Mutating a minibinder against a Brasilonema protein

The target is a peptidoglycan binding-like domain-containing protein from Brasilonema.

Target sequence: MTDSLVASATPLSVGTTLAAASTQSAVKVDFIGLNSSLNTKAEVKAIQEALNKVATKAGFKAIQVDGVFGPNTEKAVKKFQEHKGLLSDGKVGKRTVTALEISWKSLPKLAQALGIPSNVA

Starting binder sequence: QISEERLEKIFSKIQKIFQKKYKKLQAKAKSPKDLSKLNKILVKDIRKDLAKYPELNKKNRDFLINRFVDLNGLR

Computed backbone of the complex, before any changes:
Amino acid sequence: MTDSLVASATPLSVGTTLAAASTQSAVKVDFIGLNSSLNTKAEVKAIQEALNKVATKAGFKAIQVDGVFGPNTEKAVKKFQEHKGLLSDGKVGKRTVTALEISWKSLPKLAQALGIPSNVA
Amino acid sequence: QISEERLEKIFSKIQKIFQKKYKKLQAKAKSPKDLSKLNKILVKDIRKDLAKYPELNKKNRDFLINRFVDLNGLR
Repeated sequence: MTDSLVASATPLSVGTTLAAASTQSAVKVDFIGLNSSLNTKAEVKAIQEALNKVATKAGFKAIQVDGVFGPNTEKAVKKFQEHKGLLSDGKVGKRTVTALEISWKSLPKLAQALGIPSNVA
Repeated sequence: QISEERLEKIFSKIQKIFQKKYKKLQAKAKSPKDLSKLNKILVKDIRKDLAKYPELNKKNRDFLINRFVDLNGLR
């Protein structure tokens, strides 16, 4: 039974509950992307490396792996998301990571923000 | 200024209406690229609907949209 802290799974007391009781949870950033507060050099590099592995197949040019999430990285993410039928907003969330086949061990801060256990590789 | 309870109530309304629309779009999409394009339109429609709530600022609207996108697996 996923007791995803009840608040998110079953909405009965959700409106007043753990997201509310832990007020910082209500305005939580849970993607890596342009100007995201979750960006770290290491995790952005991991994403850039994974994008380059699929660049030809997904129809975009390889990008610099510099650990800086800039406009070129955003554009590559958008093209990849288009290729996979995801929302092409340039924001790296759970489905984009899974589609890029990046290990969650390489993205610990994003995984934590998304509530993904560290043993899901 | 909005309470967490009010924010959750608005999200529940958005989830009910737009999750149904999202499922219809998935069924009609002709290709991954088509689905991606239709999802951008869906998000635009959600943002337009959220404009009906004067108590929401831009951060609140972005939060609700991001939550919808993540919960329904669009991102």

All structures and effects on binding described here are computed predictions, plausible but never measured.

Round 1 combines P32T and S36N in the binder's second helix with F63L in its third, and is predicted to diminish binding sharply. Originally, Pro32 rests against target Lys84, while Ser36 sits against target Glu82 and Gly85 and hydrogen-bonds to the backbone of Leu86. Phe63 only grazes target Ser25. The variant cannot be placed reliably on the target. Asparagine may be too large for the serine's niche, but any of the three mutations could be responsible. The starting design remains the incumbent.

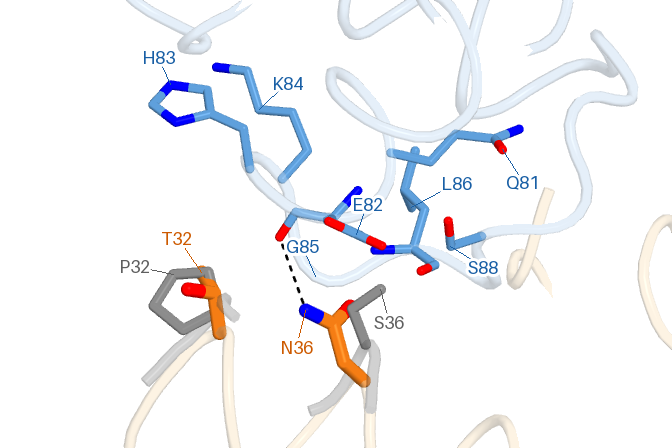
S36N and P32T near target Glu82, Lys84, Gly85 and Leu86, with old side chains gray, new ones orange and target residues blue. Only one of the repeated predictions is pictured each time, with dashes for its possible hydrogen bonds; a bond that most other predictions lack is treated as absent in the text.

Round 2 tries E4P in the first helix, and predicted binding stays about the same. Glu4 skims target Gly15 and Ala19, whereas proline settles against Ala19 as the binder shifts. The closer contact brings no evident benefit, and the mutation is dropped.

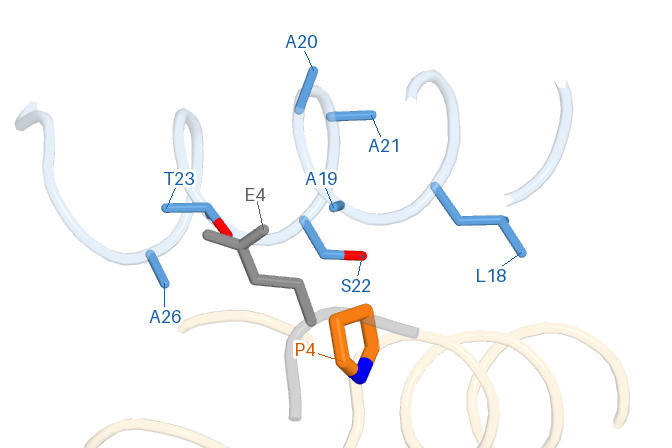
E4P beside target Leu18 through Thr23.

In round 3, R75K at the binder's C-terminus is predicted to diminish binding greatly. Arg75 forms a salt bridge with target Asp89 and lies against Gly93 and Lys91, despite the latter's like charge. Its backbone hydrogen-bonds to target Arg95 and Thr96. With lysine, no dependable complex emerges. Since the positive charge is preserved, the site probably needs arginine's broad, flat guanidinium group, which reaches farther and offers more hydrogen-bonding options. Arg75 stays.

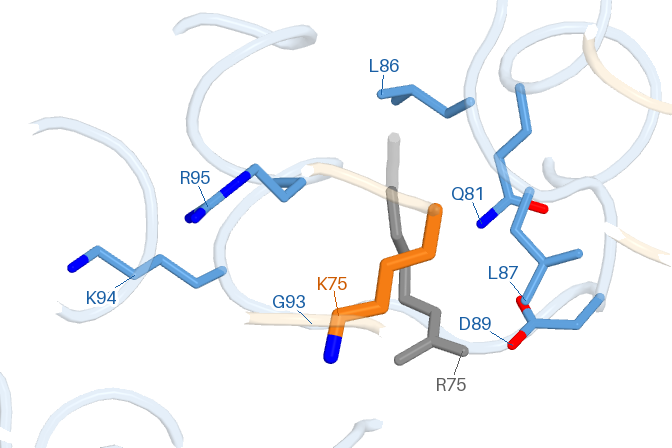
R75K among target Asp89, Gly93, Lys94 and Arg95.

Round 4 brings K33Y in the second helix, F63E in the third and L74D in the tail. Together they are predicted to diminish binding severely. Lys33 and Phe63 only brush target Glu82 and Ser25, respectively, while Leu74 pairs its backbone with that of target Leu87. The variant has no trustworthy placement and is discarded. An aspartate beside the nonpolar Leu87 could be costly, though its effect is not isolated.

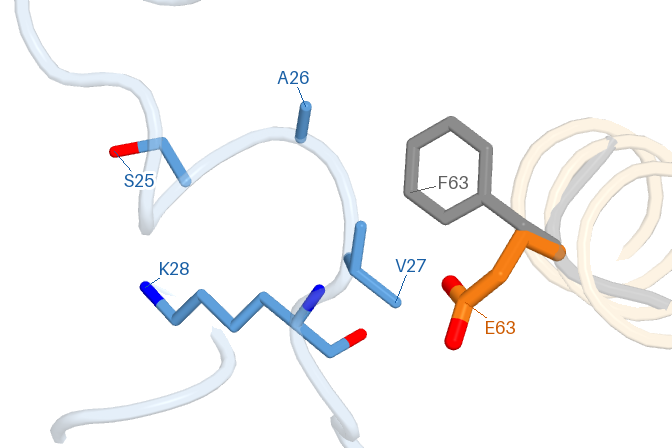
F63E near target Ser25 through Lys28, with the variant laid onto the incumbent's pose.

Round 5 makes the single tail mutation L74M, which is predicted to boost binding. Methionine keeps the backbone hydrogen bond to target Leu87, the binder shifts, and the neighboring Arg75 gains a backbone hydrogen bond to target Gly93. A flexible, unbranched side chain that is still hydrophobic may let the tail lie more comfortably along the target. This variant becomes the incumbent.

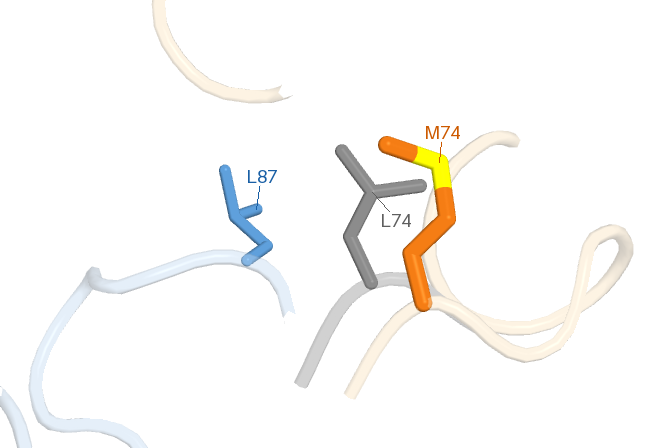
L74M next to target Leu87.

With K40N in the second helix, round 6 leaves predicted binding essentially unchanged. Lys40 leans on target Ser88, and asparagine keeps that contact while adding a hydrogen bond to its backbone. In the shifted complex, however, binder Arg75 loses its bond to target Gly93. Gain and loss may cancel, and the incumbent stands.

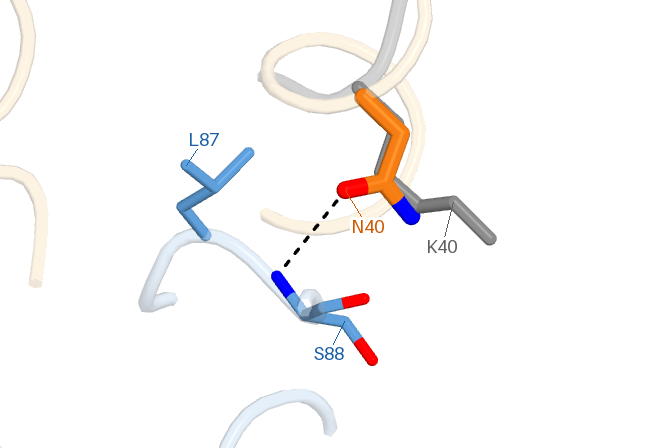
K40N beside target Leu87 and Ser88.

Round 7 places one mutation in each helix, E4D, S36K and V69W, and the set is predicted to diminish binding drastically. Glu4 has no lasting contact in the incumbent, but Ser36 fits against target Glu82, Gly85 and Leu86, and Val69 meets target Leu87. No reliable bound arrangement is found for the variant. Lysine and tryptophan plausibly crowd places that suit small side chains, though the blame cannot be divided. None is kept.

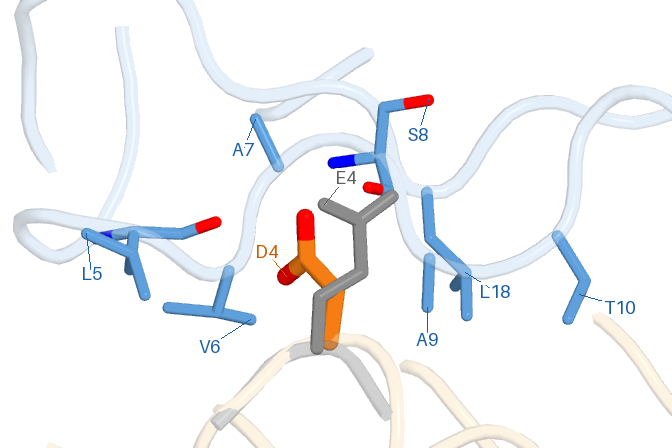
E4D near target Leu5 through Thr10 and Leu18, with the variant laid onto the incumbent's pose.

D70A, in the third helix, is the mutation of round 8 and is predicted to boost binding. Asp70 holds a negative charge close to target Asp30, whereas the neutral alanine only grazes it. Relief of that repulsion is the likeliest explanation. As the binder resettles, its Glu8, Phe63 and Arg75 also gain contact with target Leu18, Ala21 and Phe31, respectively. D70A joins L74M in the incumbent.

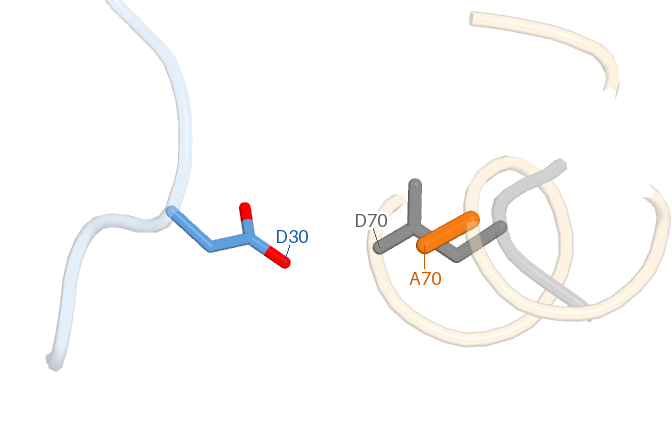
D70A opposite target Asp30.

Round 9 tests E4I, L35I and F63Y, again one per helix, which are predicted to diminish binding. Position 4 moves from target Ala19 to Thr23, position 35 stays against Gly85, and position 63 trades Leu18 and Ala21 for Ala26. Binder Glu8 and Arg75 part from target Leu18 and Phe31, and binder Lys33 loses a backbone hydrogen bond to target Glu82. The cost may lie in this overall rearrangement, and the incumbent is retained.

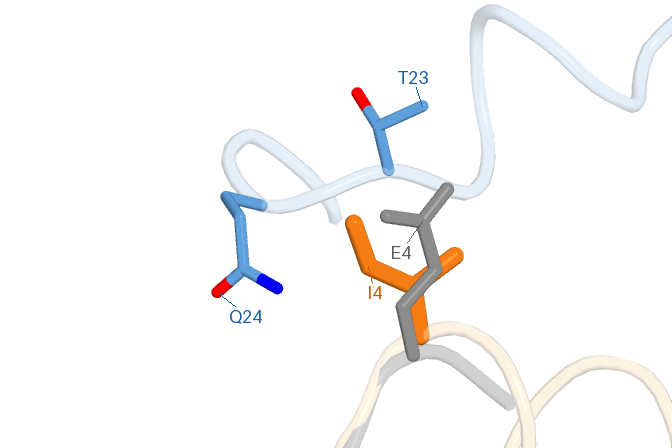
E4I by target Thr23 and Gln24, with the old binder laid onto the new pose.

Round 10 puts G73F in the tail and is predicted to diminish binding steeply. Gly73 lightly touches target Leu86 and Arg95, and the phenylalanine variant yields no credible complex. A rigid aromatic ring may not fit there, or the tail may need glycine's backbone freedom. The mutation is set aside.

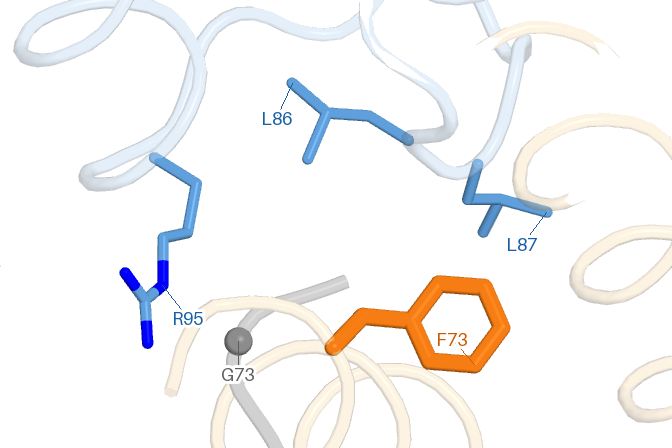
G73F near target Leu86, Leu87 and Arg95, with the variant laid onto the incumbent's pose.

Round 11 joins K37R and K40N in the second helix with G73E in the tail. The combination is predicted to boost binding. Glu73 makes a salt bridge to target Lys94, lies against Arg95 and hydrogen-bonds to it through its own backbone. Asn40 replaces the lysine's contact with target Leu87 by a hydrogen bond to the Ser88 backbone, while position 37 has no steady partner before or after. Binder Phe63 moves from target Ala21 to Val27, and binder Glu8 and Lys33 lose the same contacts as in round 9, which therefore seem dispensable.

The salt bridge is an attractive explanation, since K40N alone made little difference earlier, but G73E is not tested by itself. Glycine is evidently not required at 73, so the trouble with phenylalanine was probably its ring. All three mutations enter the incumbent.

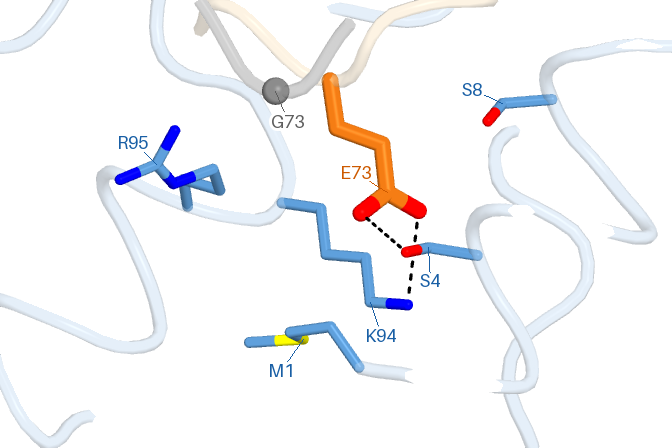
G73E with target Lys94, Arg95, Met1, Ser4 and Ser8.

In round 12, L71E in the third helix is predicted to have little effect on binding. Leu71 skims target Ala9 and Thr10, and after a shift the glutamate skims Leu18. Such indifference to a new charge suggests a peripheral position. The incumbent keeps its leucine.

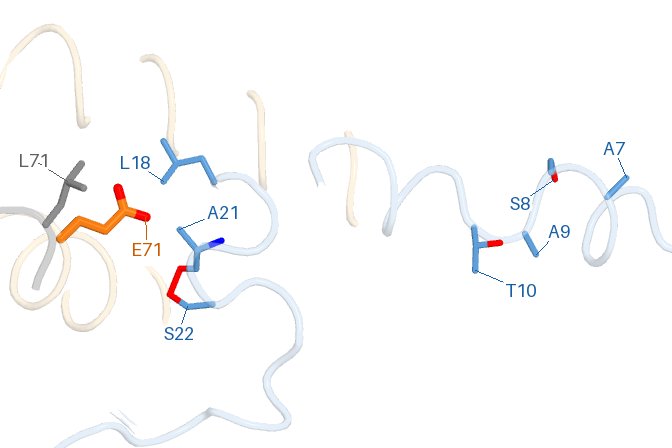
L71E near target Ala9, Thr10 and Leu18.

Round 13 introduces L35Y in the second helix with F63I and R67F in the third, a trio predicted to diminish binding greatly. Tyr35 still meets target Gly85, Ile63 keeps Val27 and adds Ala21, and position 67 moves from Leu12 to Thr17. Binder Glu4 and Leu7 pick up target Ala19 and Ser22, but binder Glu73 and Arg75 no longer rest against target Arg95 and Gly93. Extra contact with the target's N-terminal stretch seems a poor exchange for a loosened tail. The variant is rejected.

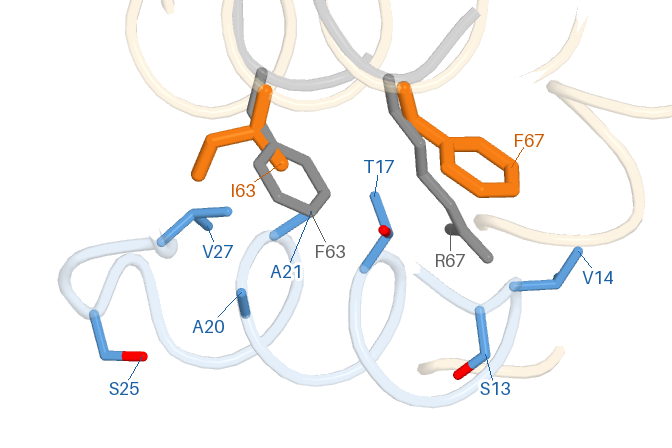
F63I and R67F near target Thr17, Ala21 and Val27.

Round 14 makes E8Y in the first helix plus E73D and R75Y in the tail, and is predicted to diminish binding severely. Glu8 only brushes target Leu12, but Glu73 and Arg75 hold the salt bridges to target Lys94 and Asp89. The variant cannot be positioned with confidence. Tyrosine cannot replace arginine's charge, and aspartate has less reach than glutamate. Given round 3, losing Arg75 could be explanation enough. The incumbent holds.

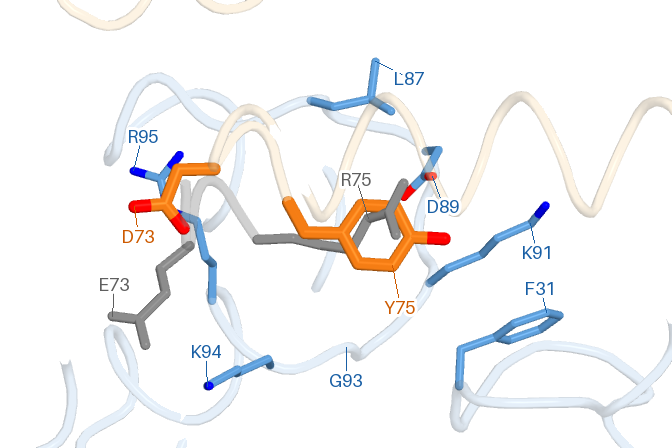
R75Y and E73D among target Phe31, Asp89, Lys91, Lys94 and Arg95.

Round 15 combines E4V and Y22F in the first helix with N40Q in the second, and predicted binding hardly moves. Val4 rests on target Leu18, where glutamate grazed Thr23. Phe22 gives up the tyrosine's faint touch on target Arg95, and Gln40 merely skims Leu87 and Ser88 without the asparagine's hydrogen bond. As in round 6, that bond appears to matter little, unless the valine offsets its loss. These mutations are not carried forward.

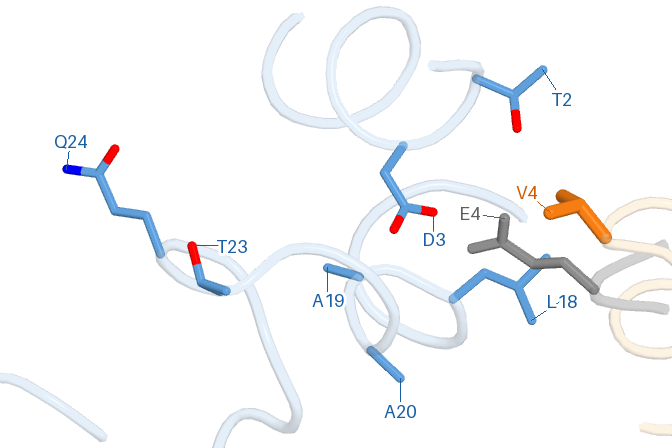
E4V near target Leu18, Ala19 and Thr23.

In round 16, Q15E and Q26E in the first helix accompany F63N in the third, and together they are predicted to boost binding. Positions 15 and 26 have no persistent target contact before or after, and Asn63 lies against target Val27 as phenylalanine did. The binder shifts, and its Arg75 sits less closely against target Gly93. The contacts do not explain the gain. This variant takes over as the incumbent.

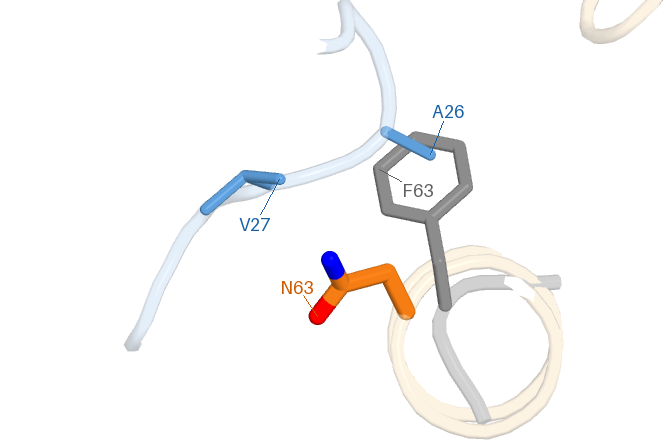
F63N beside target Ala26 and Val27.

Round 17 tries I2T near the N-terminus, P32F in the second helix and L64M in the third, which are predicted to diminish binding sharply. Thr2 lacks the hydrogen bond that the Ile2 backbone makes to target Gln24. Pro32 lightly touches target Glu82 through Gly85, whereas Phe32 grazes Arg95 instead, and position 64 has no steady contact either way. Binder Asn40 also stops resting on target Ser88. The bulky ring may displace the second helix, although it is not tested alone. The incumbent stays.

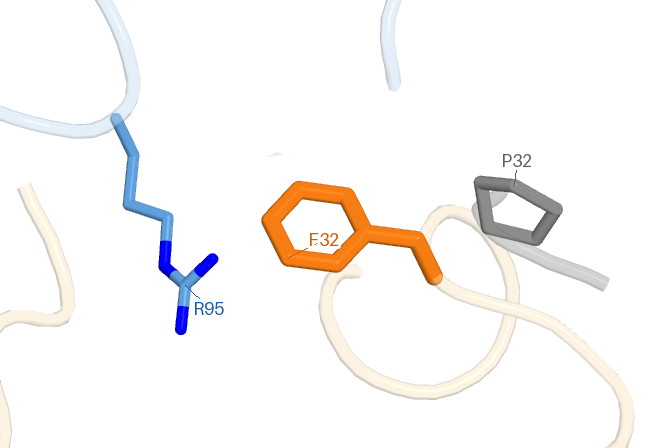
P32F near target Arg95, with the old binder laid onto the new pose.

The best design is the one from round 16. Its mutations, Q15E, Q26E, K37R, K40N, F63N, D70A, G73E and L74M, are together predicted to boost binding greatly over the start, and its interface is modelled with confidence.

Final binder sequence: QISEERLEKIFSKIEKIFQKKYKKLEAKAKSPKDLSRLNNILVKDIRKDLAKYPELNKKNRDNLINRFVALNEMR

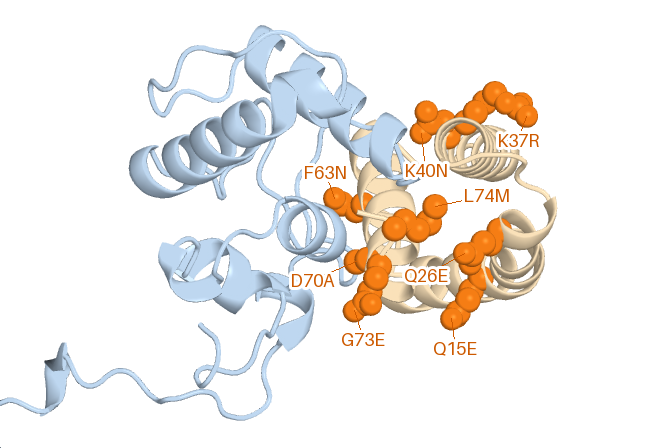
The whole final complex, with the target pale blue, the binder pale orange and side chains that differ from the start as orange spheres.

For this target, the predictions favor a binder anchored by its C-terminal tail. They call for arginine at 75, pairing with target Asp89 and lying against Phe31 and Lys91 while its backbone bonds to Gly93, Arg95 and Thr96. At 74 they prefer flexible, hydrophobic methionine against target Leu87, and at 70 a small neutral residue facing target Asp30. Glutamate at 73 complements target Lys94, though its predicted benefit comes as part of a group.

The other main contact is with target Glu82 and the loop from Gly85 to Ser88. Here the favored designs keep a small hydrogen-bonding serine at binder position 36, polar Asn39, and aliphatic Leu35, Val43 and Val69, with both valines on target Leu87. Binder positions 4, 40 and 71 appear more tolerant, and contacts with the target's N-terminal stretch change too readily to look dependable.

The predictions argue against replacing binder Arg75, even with lysine, and against phenylalanine at 73 or aspartate at 70. With less certainty, because these mutations come only in groups, they also discourage replacing Pro32 or Leu35, enlarging Ser36 or Val69, and putting a negative charge at 74.